Q: A phenylalanine sits in one of the loops at this site, near a strand tyrosine and a pair of valines. The target is a MoaD/ThiS family protein from Clostridia, possibly just one domain of it, and the binder is a 94-residue miniprotein.

Target: MQRVWVKVLFWEVEEELRGGTWLTVPAGATLADLFHVMVGRYPRFAAAVEGNPRLVLAMVDGVVRPDLRYKLAPDVRVVFYPALAGG

Starting binder: EKLLEVEGVKLDPKDYPGDFLLLIVRREKDKKGNEYLKATLYKYDAKKRKLTKVGEILVADVNDPKEMKKFKKKVKKLVKKHRGGLPVQVVFTD

Here is the predicted structure of the unmutated complex.
Amino acid sequence: MQRVWVKVLFWEVEEELRGGTWLTVPAGATLADLFHVMVGRYPRFAAAVEGNPRLVLAMVDGVVRPDLRYKLAPDVRVVFYPALAGG
Amino acid sequence: EKLLEVEGVKLDPKDYPGDFLLLIVRREKDKKGNEYLKATLYKYDAKKRKLTKVGEILVADVNDPKEMKKFKKKVKKLVKKHRGGLPVQVVFTD
Repeated sequence: MQRVWVKVLFWEVEEELRGGTWLTVPAGATLADLFHVMVGRYPRFAAAVEGNPRLVLAMVDGVVRPDLRYKLAPDVRVVFYPALAGG
Repeated sequence: EKLLEVEGVKLDPKDYPGDFLLLIVRREKDKKGNEYLKATLYKYDAKKRKLTKVGEILVADVNDPKEMKKFKKKVKKLVKKHRGGLPVQVVFTD
């Protein structure tokens, strides 16, 4: 297990996600794995993103990571924000 | 390899096949604490390894639906003007 810090921008989600919180995820977890953990734990986040990873983009330690298959190191800081849907 | 950095946003050039557009939408506050949005469009020239600002659009009142509609139209038009088949990376930040 490892921990990652996660914050969500823009959406009206749970207050701890708007301020940022530490979550525990399996070692070797990806951004997609973190997204799904959050959908399972945070009902307002799940509703905002419609359970759909195509509606989010992420930065890891301030770096834009367009591929949610990006593998997370321990103690990284992740920010999820809205994707602009094409079309 | 060095990361690209602009307006506090970092990007890894390896994530992009070549030239791309970067649209940064930033939520900012004026002197009185009122929120507004600023959309800034950059073009990445992979040969020069350089990001160049190609446009900027502001909305003065995020709570005014007419202003937000105008903002969205202007942003869409600006992106379309410069896109030319390039992938677009969007970033929302504050």

How do they meet?

A: All structures and changes in binding here are predictions, not measurements. On the binder's second strand, K10 forms backbone hydrogen bonds with target G62 and V64, and L11 rests against V64. Binder D12 and D15 form salt bridges with target R65. On the seventh strand, V90 hydrogen-bonds through its backbone to target Y81, while F92 lies against target F10, Y81 and L84. Each mutant is compared with the reference, the best design so far.

Q: What does L3N do to the binder?

A: Predicted affinity is about the same, so the reference stays. Leucine and asparagine alike only graze target V63 from this loop position.

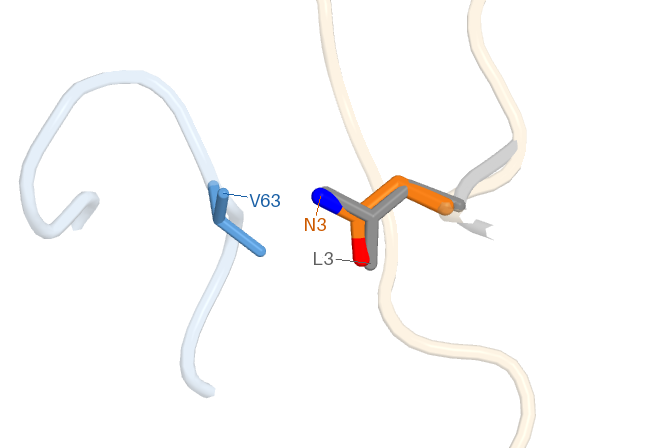
L3N beside target V63, with the old side chain gray, the new one orange and target residues blue. Here and below, any dashes link polar atoms that lie close in one sampled model; the text follows the consensus of the predictions, so the two can differ.

Q: What about Y16K with F92M?

A: Predicted affinity falls sharply, and no reliable pose emerges. Loop residue Y16 only brushes target V64 and P66, whereas F92 fills a hydrophobic patch. Losing either ring could be responsible.

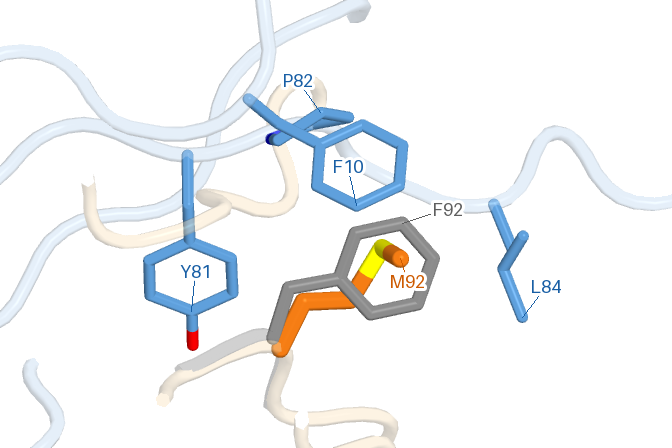
F92M, overlaid on the reference pose, with target F10, Y81, P82 and L84.

Q: And L11M with Y16V?

A: This mutant comes out far behind in the prediction, with no dependable pose. It alters both L11, which lies against target V64, and Y16 at the fringe of that patch, so their effects cannot be separated.

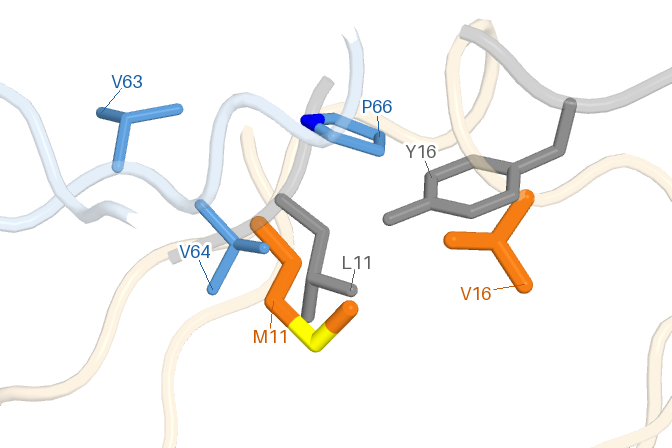
L11M and Y16V near target V63, V64 and P66.

Q: How does V90S fare?

A: It is favored by the calculation and becomes the reference. Serine is smaller and more polar, yet it keeps valine's backbone hydrogen bond to target Y81 and its contact with L84. The contacts do not explain the gain.

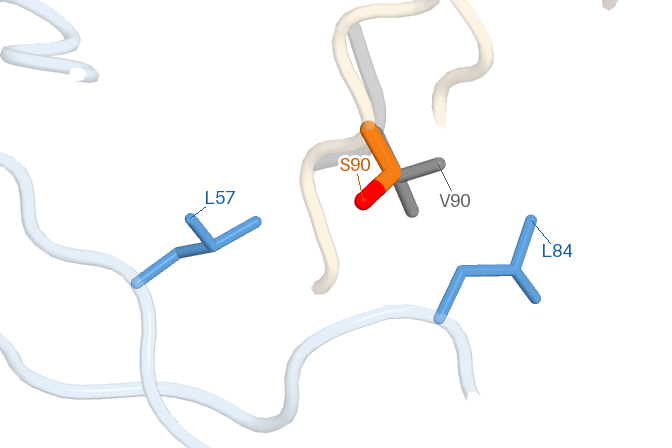
V90S with target L57 and L84.

Q: Suppose L3N is paired with V62K.

A: Predicted affinity hardly moves, and neither change is kept. Binder N3 still only skims target V63, and loop position 62 makes no lasting contact as either valine or lysine.

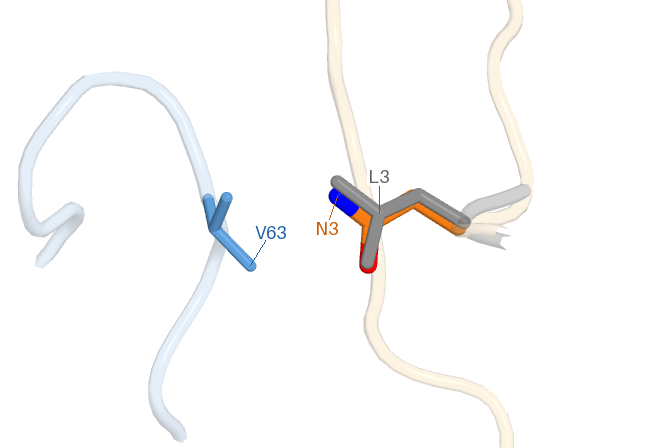
L3N next to target V63.

Q: What happens with L11G?

A: It is strongly disfavored by the calculation, which finds no convincing pose. Glycine removes the side chain that covers target V64 and makes the strand more flexible. Either effect could loosen the neighboring backbone pairing.

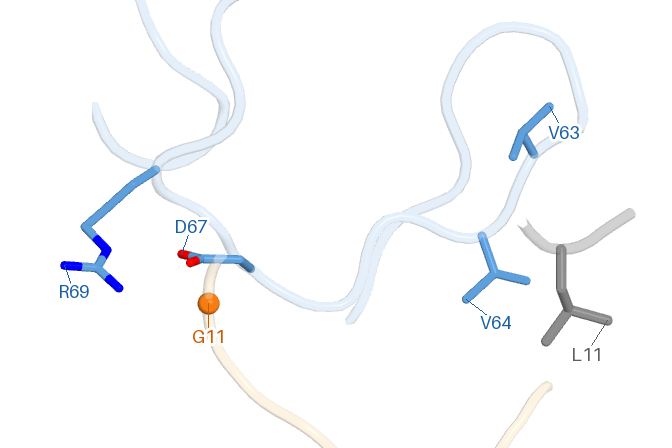
L11G, overlaid on the reference pose, with target V63, V64, D67 and R69.

Q: What of L21I, R27I and V62K together?

A: Predicted affinity rises, and all three pass into the reference. On the third strand, position 21 stays off the interface, while I27 replaces arginine against target F10, a plausible hydrophobic match. Binder K62 now lies against F10 too and hydrogen-bonds to its backbone. Binder D94 gains a salt bridge with target K7, V91 reaches target V64, and F92 reaches target P82. Since V62K shows no benefit alongside L3N, the lysine may depend on its new companions, but no single change can take the credit.

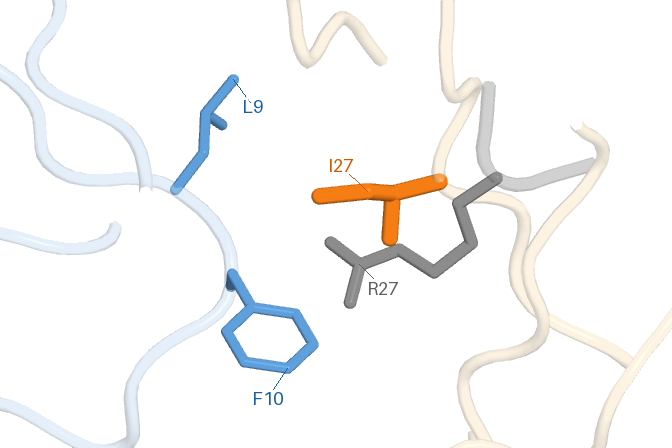
R27I with target L9 and F10.

Q: What is the effect of D94Q?

A: It is predicted to destabilize the complex. Glutamine at the binder's terminus still touches target L9, but the salt bridge to K7 becomes a neutral hydrogen bond, which suggests the charge matters. Farther off, I27 loses its contact with target F10, and K62 its hydrogen bond there.

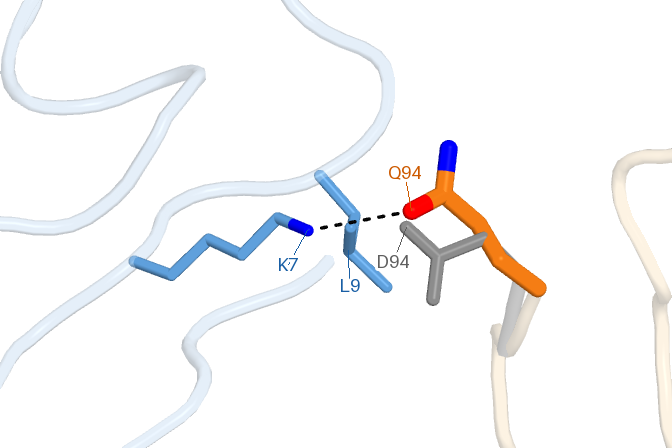
D94Q beside target K7 and L9.

Q: And if L11Y accompanies D94Q?

A: Predicted affinity is lower than the reference's. Tyrosine keeps leucine's contact with target V64, but the K7 salt bridge is again missing. Binder Q89 leaves V64, S90 loses its bond to target Y81, and binder E35 approaches the like-charged target E12. D94Q is unfavorable alone, so the tyrosine's share is unclear.

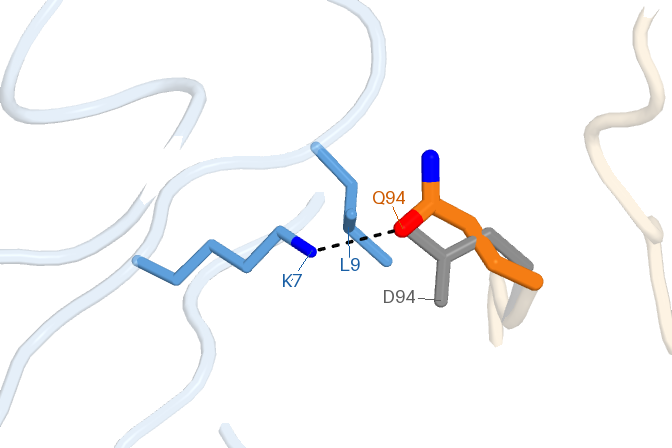
D94Q with target K7 and L9.

Q: How about K62V with T93F?

A: The pair comes out behind in the prediction. Valine gives up both of lysine's contacts with target F10, and I27 loses F10 as well. On the seventh strand, F93 reaches target M59, but binder V91 loses that contact, and binder K10 loses its backbone bond to target G62. Several small gains, at target P66 and L84, apparently do not compensate.

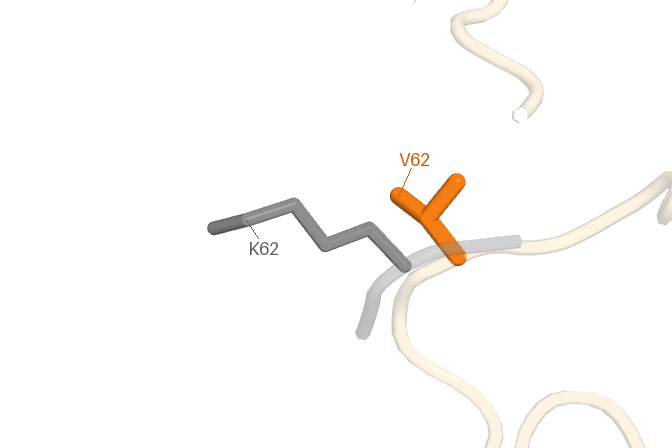
K62V, with the earlier binder overlaid on the new pose and no target residue close enough to draw.

Q: What do K10M, K62Y and N63K give?

A: Predicted affinity falls. Binder M10 preserves the backbone bonds to target G62 and V64, which need no particular side chain, and loop position 63 stays out of contact. Binder Y62 fails to engage target F10, and I27 slips off it, while V91 loses target V64 and D94 loses target L9. The weaker hold on F10 may contribute.

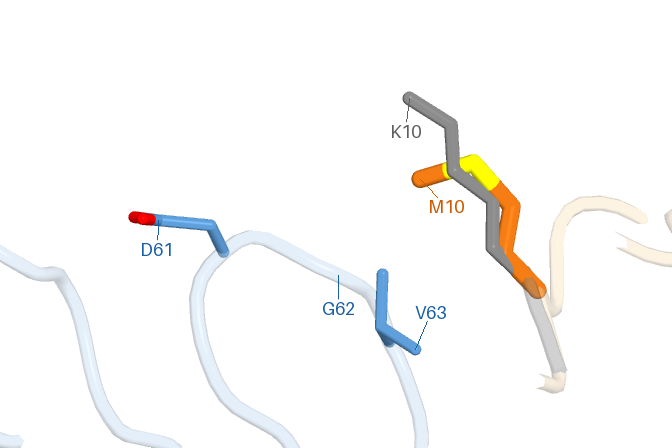
K10M with target D61, G62 and V63.

Q: And K10S, V25F and V91F?

A: They are heavily disfavored by the calculation, leaving no trustworthy pose. Binder V91 sits among target M59, V64 and Y81, where a ring may be too bulky. V25F also adds bulk near target L84, and K10S shortens a side chain on the pairing strand, so the cause is uncertain.

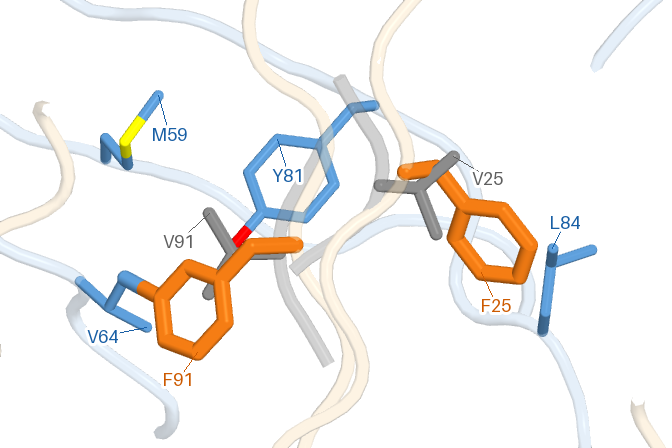
V91F and V25F with target M59, V64, Y81 and L84.

Q: Where do K10E, L11Y and K62L land?

A: Far behind in the prediction. Binder E10 retains the backbone bonds and Y11 still meets target V64, but L62 and I27 make no steady contact with target F10. Q89 also loses target V64, and F92 trades target L84 for L9. These losses, perhaps with the charge reversal at position 10, could account for the drop.

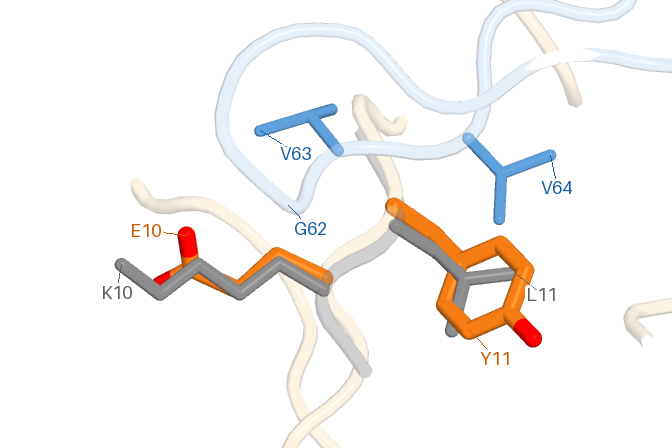
K10E and L11Y along target G62, V63 and V64.

Q: What does F92I do?

A: Predicted affinity is essentially level, and the reference stands. Isoleucine keeps the contacts with target F10, Y81, P82 and L84 and adds L9. Binder V25 settles against L84 while I27 leaves F10. The patch seems to accept a branched hydrophobic side chain as readily as a ring.

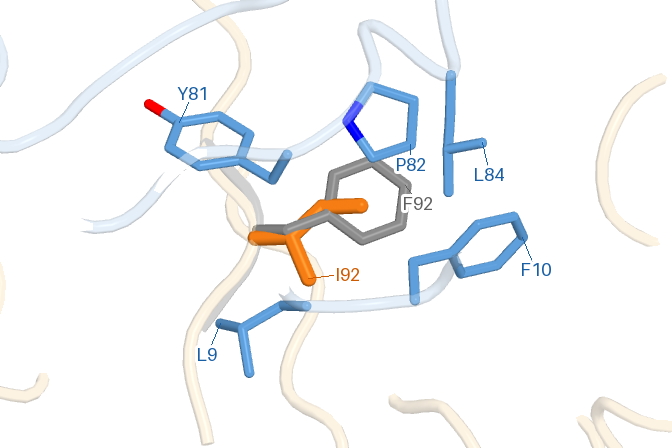
F92I among target L9, F10, Y81, P82 and L84.

Q: What about L23R, F92N and D94E?

A: Predicted affinity is much lower, with no credible pose. R23 puts a charge near target L84, N92 brings a polar amide to the hydrophobic patch, and E94 lengthens the acid that pairs with target K7. The asparagine is a reasonable suspect, though it is not isolated.

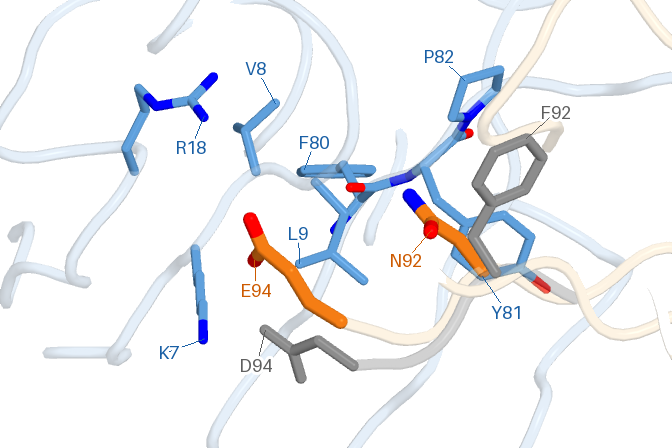
F92N and D94E, overlaid on the reference pose, near target K7, L9, Y81 and P82.

Q: And R83Q with T93I?

A: This mutant is predicted to stabilize the complex and becomes the reference. Threonine only grazes target L9, whereas isoleucine nestles against M59, a suitable nonpolar partner. On the binder's helix, Q83 just brushes target G87, where arginine has no steady contact. Binder E35 moves near target E12 despite their like charges. The M59 contact may help, but the two changes share the credit.

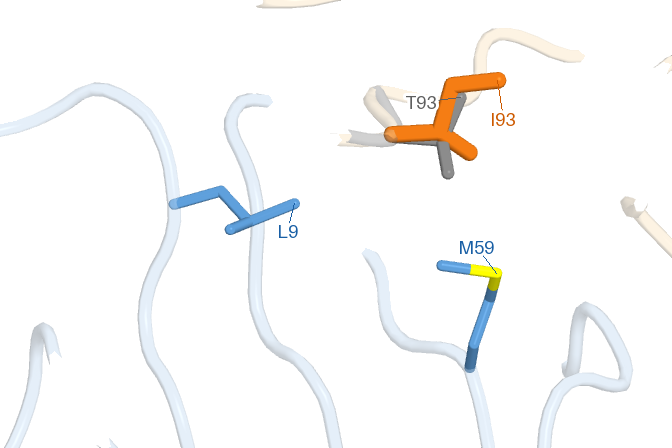
T93I with target L9 and M59.

Q: Which design is best overall?

A: That one, carrying L21I, R27I, V62K, R83Q, V90S and T93I. Its predicted affinity is much higher than the starting binder's, and its interface is modelled with confidence.

Final binder: EKLLEVEGVKLDPKDYPGDFILLIVRIEKDKKGNEYLKATLYKYDAKKRKLTKVGEILVADKNDPKEMKKFKKKVKKLVKKHQGGLPVQSVFID

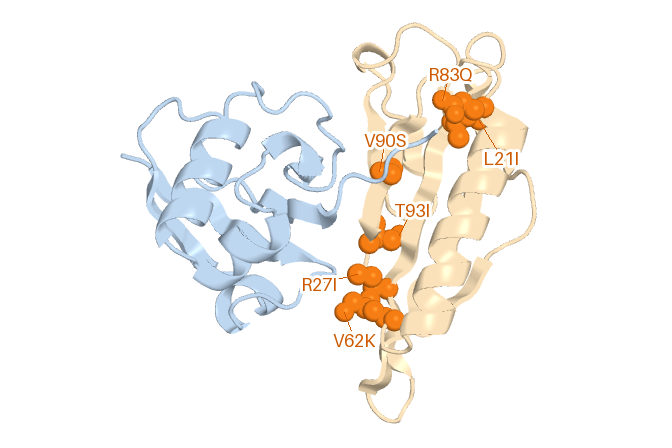
The final complex, with the target pale blue, the binder pale orange and the changed side chains as orange spheres.

Q: So what does this target want from a binder?

A: The predictions favor two anchoring strands. One pairs its backbone with target G62 and V64 at binder position 10, covers V64 with L11, and is followed by acids at 12 and 15 facing target R65. The other presents a small serine at 90 and hydrophobic V91, F92 and I93 to the surface formed by target F10, M59, Y81, P82 and L84, with isoleucine also tolerated at 92. It ends in an aspartate that pairs with target K7.

In the best model, binder I27, K62 and M68 surround target F10, while K62 and E35 form salt bridges with target E12 and R18, respectively.

The calculation argues most directly against glycine at binder position 11 and glutamine at 94. Replacing K62 or Y16, enlarging V91 and making position 92 polar also look risky, although that evidence comes only from combined changes.